Side-chain swaps in a nanobody against an NTF2 family protein

The target is a nuclear transport factor 2 family protein from Bacteroidota: MATNTHLLKKISEEFAKGNLEFSRDYLADDVKWSILGNDTIIGKEQVLEVSKMLQLQSFPVITIKNVVSEGDFVIVESTGEAKTKNGKPYNQTYCDVFWFNNENLQEITTYLDTVLIKEALADS

Starting nanobody, numbered sequentially along the chain: QVQLQESGGGLVQAGGSLRLSCAASGTIGSILIAGWYRQAPGKEREFVATINSGGSTKYADSVKGRFTISRDNAKNTVYLQMNSLKPEDTAVYYCAVLLSGGTYKAYWGQGTQVTVSS

Co-folded model of the target and the binder:
Amino acid sequence: MATNTHLLKKISEEFAKGNLEFSRDYLADDVKWSILGNDTIIGKEQVLEVSKMLQLQSFPVITIKNVVSEGDFVIVESTGEAKTKNGKPYNQTYCDVFWFNNENLQEITTYLDTVLIKEALADS
Amino acid sequence: QVQLQESGGGLVQAGGSLRLSCAASGTIGSILIAGWYRQAPGKEREFVATINSGGSTKYADSVKGRFTISRDNAKNTVYLQMNSLKPEDTAVYYCAVLLSGGTYKAYWGQGTQVTVSS
């Protein structure tokens, strides 16, 4: 028990909500981010740039549902609501698994409905 | 490797127009998201405009109504039409793309200078 659990939860929640300014100082330089259906994104700069590009595209407003932690892991379950440009609902559910080395965020795995996000980015 | 080639910058008088192009070449998947950013001397790089693969766009408030981002999927090219240019639009303009071809990767162009004289 060496790590501030409240801090780890905060880092995880802010990343899941897209608050890059809060999370950036805790990303390991060699952080890995795996989004289901894609190969791993490697490196702090790539993670920040990809996240920023996704946010700018009017992606869903994120609501945190549950946050649980065990050891160096935090899991954040969340939902996002938006509409496509055709006015159709886009309702995504996320599960993000965060693994920490002390206070450094080393690995992020995001689980989501890959069909929904692929269609939303293509159809818009 | 993926390469982004920007073009269309230059010197223009206030009130004038320029059209920037960003052509992506190399081993490419699809362009999921493309955008334009700019950096004026002594300032941080700022967002200008973005477009996704479905054509949905978003703009910085400072350029709304004057700039239009568009894309030509057949040519893997992204454009920025800049109208009613002002001296404060002077900056190096950068193209950025998020590609999908098995992984998400962000790529940046080298930048093109836009100078708007009064």
């Amino acid at each position: 028990m060496a790590t501030n659990t409240h801090l780890l939860k905060k880092i995880s929640e802010e990343f899941a909500k897209g608050n890059l300014e809060f999370s950036r100082d805790y990303l390991a330089d060699d952080v890995k981010w795996s989004i289901l259906g894609n190969d791993t994104i490697i490196g702090k700069e790539q993670v920040l740039e990809v996240s920023k590009m996704l946010q700018l595209q009017s992606f869903p407003v994120i609501t945190i549902k549950n946050v649980v932690s065990e050891g160096d892991f935090v899991i954040v379950e969340s939902t996002g609501e938006a509409k496509t440009k055709n006015g159709k609902p886009y309702n995504q559910t996320y599960c993000d698994v965060f693994w920490f080395n002390n206070e450094n965020l080393q690995e992020i795995t995001t689980y989501l409905d890959t069909v929904l996000i692929k269609e939303a980015l293509a159809d818009s | 490797q993926v390469q982004l080639q920007e073009s269309g910058g230059g010197l223009v008088q206030a009130g004038g127009s320029l059209r920037l192009s960003c052509a992506a070449s190399g081993t490419i998947g699809s362009i999921l998201i493309a955008g334009w950013y700019r950096q004026a001397p002594g300032k941080e790089r700022e967002f200008v405009a973005t477009i996704n693969s479905g054509g949905s766009t978003k703009y910085a408030d400072s350029v709304k109504g004057r700039f239009t981002i568009s894309r030509d999927n057949a040519k893997n090219t992204v454009y920025l039409q800049m109208n009613s240019l002002k001296p404060e639009d002077t900056a190096v303009y950068y193209c950025a793309v998020l590609l999908s071809g098995g992984t998400y990767k962000a790529y940046w162009g080298q930048g093109t200078q836009v100078t708007v004289s009064s």

All structures and binding effects below are computed, not measured.

Round 1. Y104L/K105R alters the binder's CDR3, where Y104 rests against target I35, N38 and I41, and K105 grazes target Q46. The variant is a keeper, predicted to bind far better, and becomes the parent sequence. L104 lies against target D39 and I41 and forms a backbone-to-backbone hydrogen bond with target T40, while R105 leans on target Q46. The backbone of binder G101 also bonds to target D39. CDR3 seems to fit this target loop better, though neither swap can be credited alone.

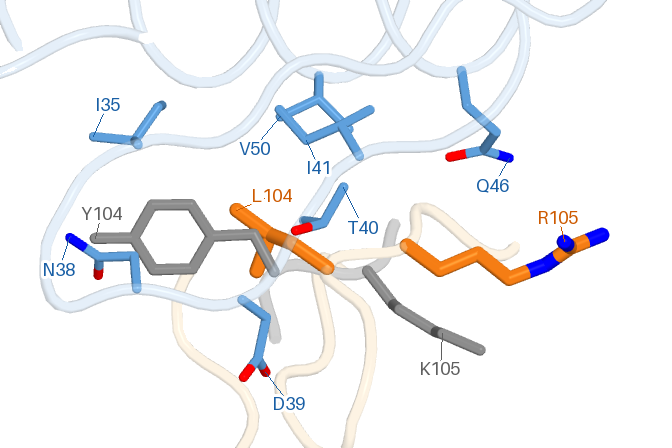
Y104L/K105R near target D39, T40, I41 and Q46, with old side chains gray, new ones orange and target residues blue. Each close-up shows one of several predicted models, with close polar atoms joined by dashes; a bond that most other predictions lack is treated as absent in the text.

Round 2. N52S/G102N replaces a CDR2 asparagine that hydrogen-bonds to target Q57 and a CDR3 glycine whose backbone bonds to target D39. The complex is predicted to form about as readily, so the parent sequence stays. S52 still touches target Q57, but N102 only brushes target N38 and T40. Both hydrogen bonds disappear, perhaps offset by new packing of binder T50 on target Q57 and binder L104 on target V50.

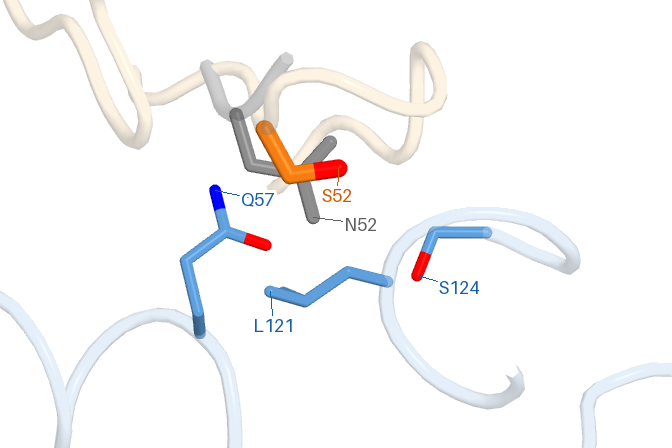
N52S beside target Q57, L121 and S124.

Round 3. I33T/G54M changes CDR1's I33, which sits against target M53, L54 and Q57, and CDR2's G54, whose backbone bonds to target K85. Bearing these swaps, the binder is predicted to bind far less strongly, and both are discarded. The pose shifts: T33 touches target L56 and bonds to Q57, while M54 reaches target T84 and Y90. Binder framework residues Y37 and F47 lose target L56. A smaller, polar residue at 33 may cover the greasy helix surface poorly, but its effect is not isolated.

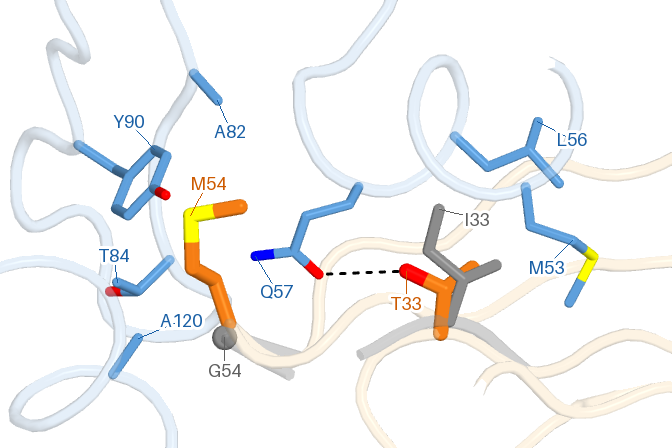
I33T/G54M near target M53, L56, Q57, T84 and Y90, with the old binder laid onto the new pose.

Round 4. L99I changes a CDR3 leucine with no lasting target contact. As a variant of the parent sequence, it is a stronger binder in the prediction and is carried forward. I99 also makes no lasting contact, but binder L98 gains target L54, binder L104 trades target D39 for V50, and binder T50 settles against target Q57. The benefit is presumably indirect, with the β-branched side chain favoring a loop shape that presents its neighbors well.

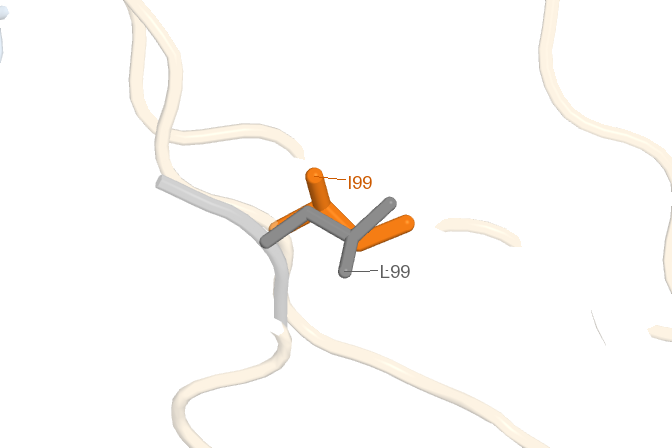
L99I, with no target residue close enough to be drawn.

Round 5. L98Y/L104H replaces two CDR3 leucines: L98 covers target V50, M53 and L54, while L104 touches target I41 and V50 and pairs its backbone with T40. The variant is dropped, as it is predicted to bind worse. Y98 retains only target V50, and H104 turns to hydrogen-bond with target Q46. Binder S100 and G101 release target D39, while binder T103 pairs with target I42. The two rings seem to reposition the loop at the cost of hydrophobic packing.

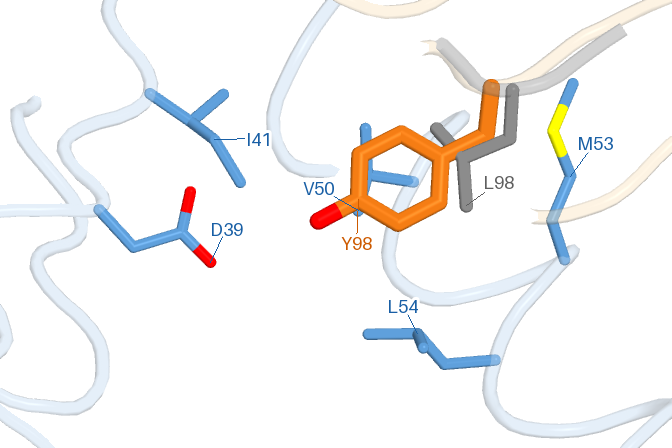
L98Y among target D39, I41, V50, M53 and L54.

Round 6. L104F/R105S again replaces the binder leucine lying on target I41 and V50, along with the arginine resting on target Q46. With these swaps, the complex is expected to form far less readily, and the parent sequence is retained. In a shifted pose, F104 touches target I35 and S105 makes no stable contact. Binder S100, G101 and G102 all lose their bonds to target D39, and new CDR1 and CDR2 contacts with target L121 apparently fail to compensate. Either swap could be responsible.

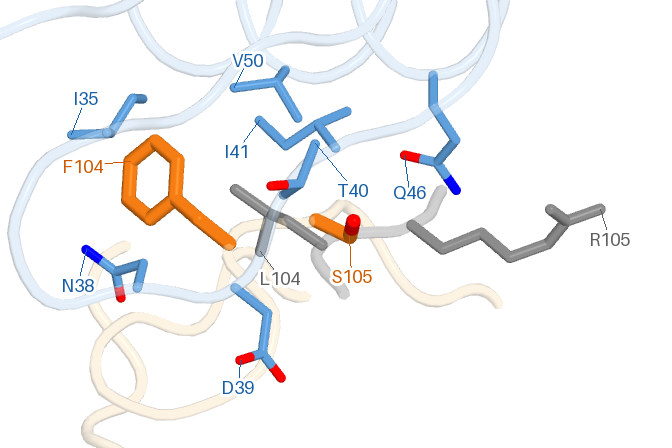
L104F/R105S near target I35, D39, I41, Q46 and V50.

Round 7. G54D adds an acid to CDR2, where the glycine now only skims target K85 and S124. Bearing this swap, the binder is modelled to bind less strongly, so it is set aside. D54 merely grazes target K85, with no salt bridge. Binder I33 loses target M53 and L54, and binder N52 no longer packs against target Q57. The aspartate may unsettle these neighbors while gaining nothing from its charge.

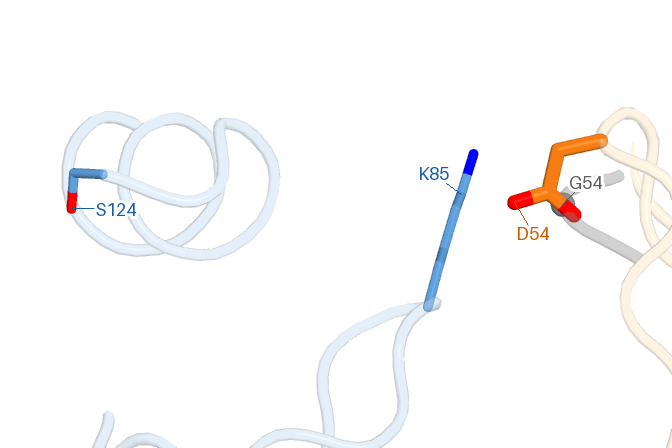
G54D beside target K85 and S124.

Round 8. L98E replaces the CDR3 leucine that covers target V50, M53 and L54. Relative to the parent sequence, this variant is a far weaker binder by prediction and is not kept. It yields no reliable pose, so its contacts cannot be described. The likely cause is that glutamate gives up hydrophobic packing and would have to bury a charge against nonpolar side chains.

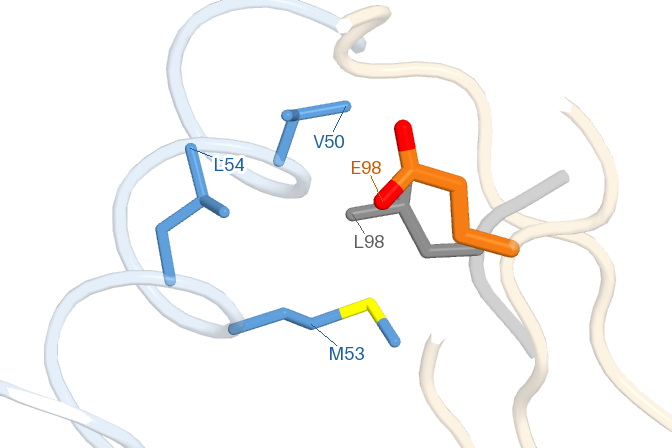
L98E laid onto the earlier design's pose, beside target V50, M53 and L54.

Round 9. G101N/A106V changes two CDR3 residues that bond through their backbones, G101 to target D39 and A106 to target Q46. The variant is a keeper, with better predicted binding, and becomes the parent sequence. Both bonds survive, and V106 adds packing against target E49, V50 and M53. Binder L98 gives up target L54, and binder L104 moves from target V50 back to D39. Valine plausibly fills space that alanine leaves against the helix, although a contribution from N101 cannot be excluded.

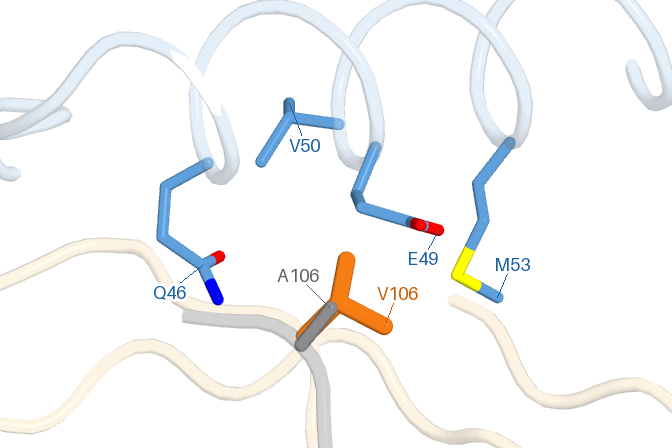
A106V against target Q46, E49, V50 and M53.

Round 10. L104M replaces the binder leucine that touches target D39 and I41 and pairs its backbone with T40. The complex is predicted to form about as readily, leaving the parent sequence unchanged. M104 preserves all these contacts and also reaches target N38. A flexible nonpolar side chain of similar size appears to do the same job.

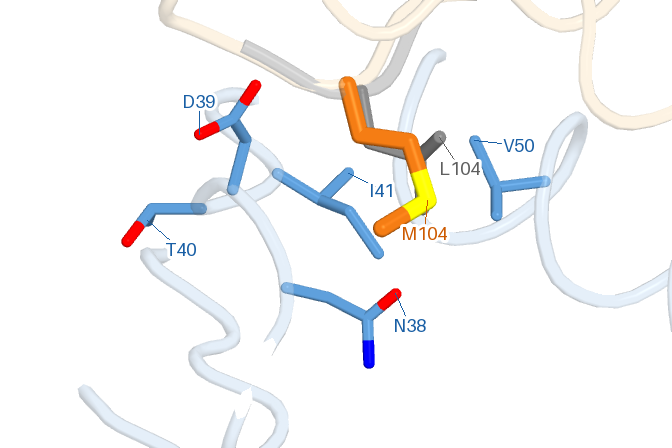
L104M near target N38, D39, T40, I41 and V50.

Round 11. V106H replaces the CDR3 valine that lies against target E49, V50 and M53 and bonds through its backbone to Q46. Bearing this swap, the binder is expected to bind far less strongly, and valine stays. H106 keeps target Q46 and E49 but loses V50 and M53, and binder G102 loses its bond to target D39. The larger, polar ring probably cannot settle into this nonpolar part of the helix.

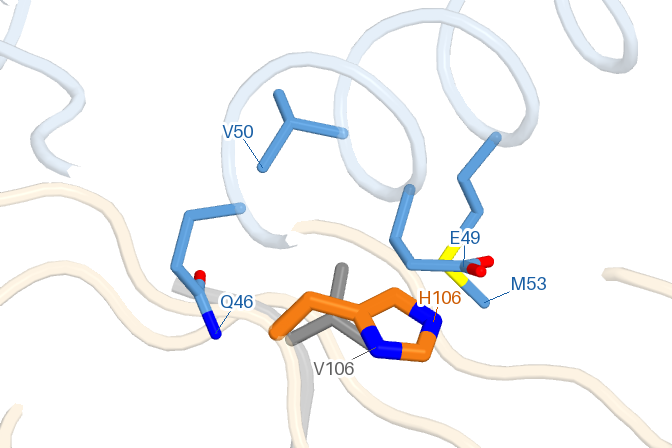
V106H beside target Q46, E49, V50 and M53.

Round 12. G54I/L104D changes the CDR2 glycine whose backbone bonds to target K85 and the CDR3 leucine on target D39, T40 and I41. As a variant of the parent sequence, it is predicted to be about equally effective and is not adopted. I54 packs against target F59, T84 and Y90 and pairs its backbone with K85. D104 sits close to the like-charged target D39, which loses its bonds from binder S100 and N101, while binder R105 leaves target Q46. Gains in CDR2 may be cancelling losses in CDR3.

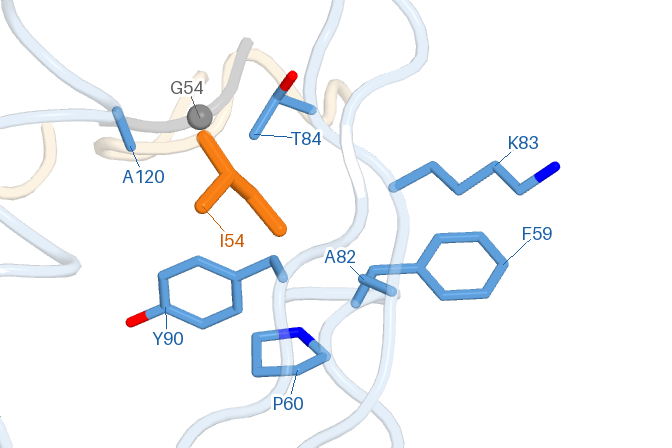
G54I near target F59, T84 and Y90, with the old binder laid onto the new pose.

Round 13. G102Q/T103K enlarges two CDR3 residues: G102 bonds through its backbone to target D39, and T103 lightly touches target D39, T40 and I42. The variant is dropped, with worse predicted binding. Q102 keeps the backbone bond, and K103 adds its own to target D39 and rests on target I42. These contacts do not explain the decline, though the loop may prefer small residues here.

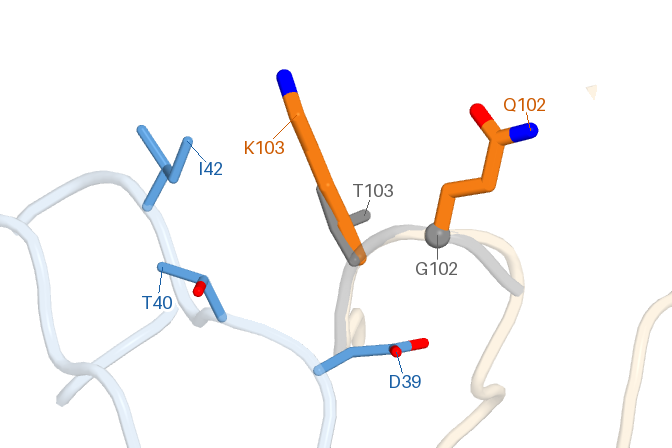
G102Q/T103K beside target D39, T40 and I42.

Round 14. R105I/V106I replaces the binder arginine on target Q46 and the valine on target E49, V50 and M53. With both swaps, the complex is computed to form far less readily, so neither is kept. I106 reproduces the valine's contacts, but I105 only grazes target Q46, and binder N101 loses its bond to target D39. Loss of arginine, also part of round 6, is a plausible cause, although crowding by I106 remains possible.

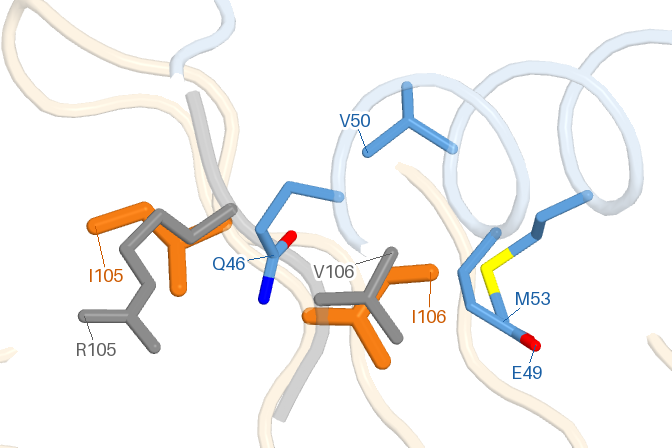
R105I/V106I near target Q46, E49, V50 and M53.

Round 15. K58E reverses the charge of a CDR2 lysine that hydrogen-bonds to the backbone of target Q57. Bearing this swap, the binder is predicted to bind with about unchanged strength, and the parent sequence stands. E58 only brushes target L56, Q57 and K85, and binder L98 loses target M53. The backbone of binder T57 gains a bond to target K85, which may balance these losses.

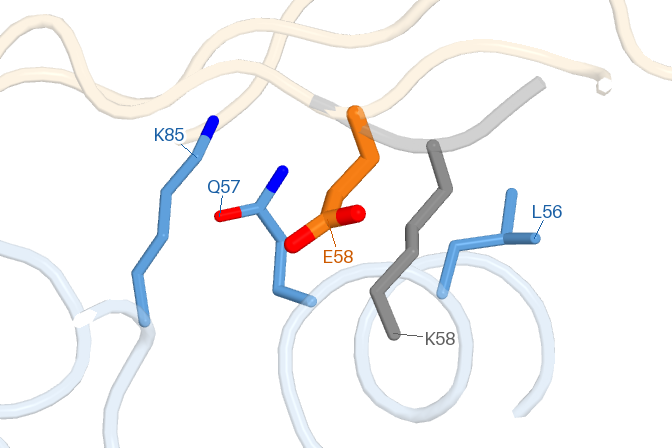
K58E beside target L56, Q57 and K85.

The best design overall carries L99I/G101N/Y104L/K105R/A106V, from rounds 1, 4 and 9. It has a confidently modelled interface and is predicted to bind far better than the starting nanobody.

Final sequence: QVQLQESGGGLVQAGGSLRLSCAASGTIGSILIAGWYRQAPGKEREFVATINSGGSTKYADSVKGRFTISRDNAKNTVYLQMNSLKPEDTAVYYCAVLISNGTLRVYWGQGTQVTVSS

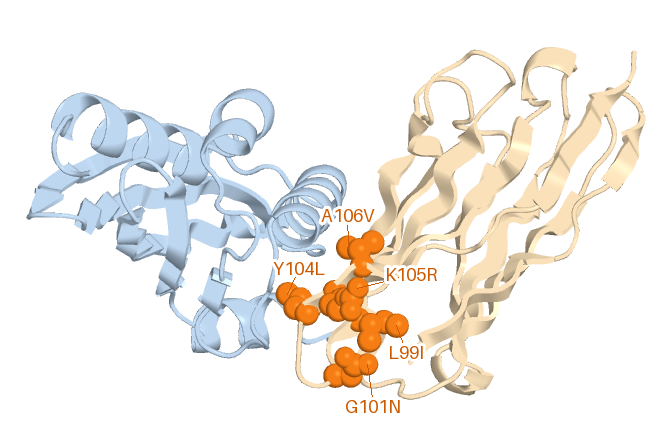
The final complex, with the target pale blue, the binder pale orange and side chains that differ from the start as orange spheres.

The predictions favor a binder that covers the target's hydrophobic helix surface, V50 to L56, with nonpolar side chains: isoleucine at binder position 33, leucine at 98, a compact valine at 106, and framework Y37 and F47. Beside these, binder T50 and N52 hydrogen-bond to target Q57. At the target's D39–I41 loop, they favor hydrogen bonds from binder residues 100–102, largely through the backbone, and leucine or methionine at binder 104 pairing with target T40. Isoleucine at binder 99 seems to support CDR3 indirectly, and arginine at 105, against target Q46, is worth retaining, though it is never tested alone.

The predictions most clearly disfavor glutamate at binder 98, histidine at 106 and, less severely, aspartate at 54. Threonine at 33, rings at 98 or 104, and larger residues at both 102 and 103 also fare poorly, but only in paired swaps, so those warnings are less certain.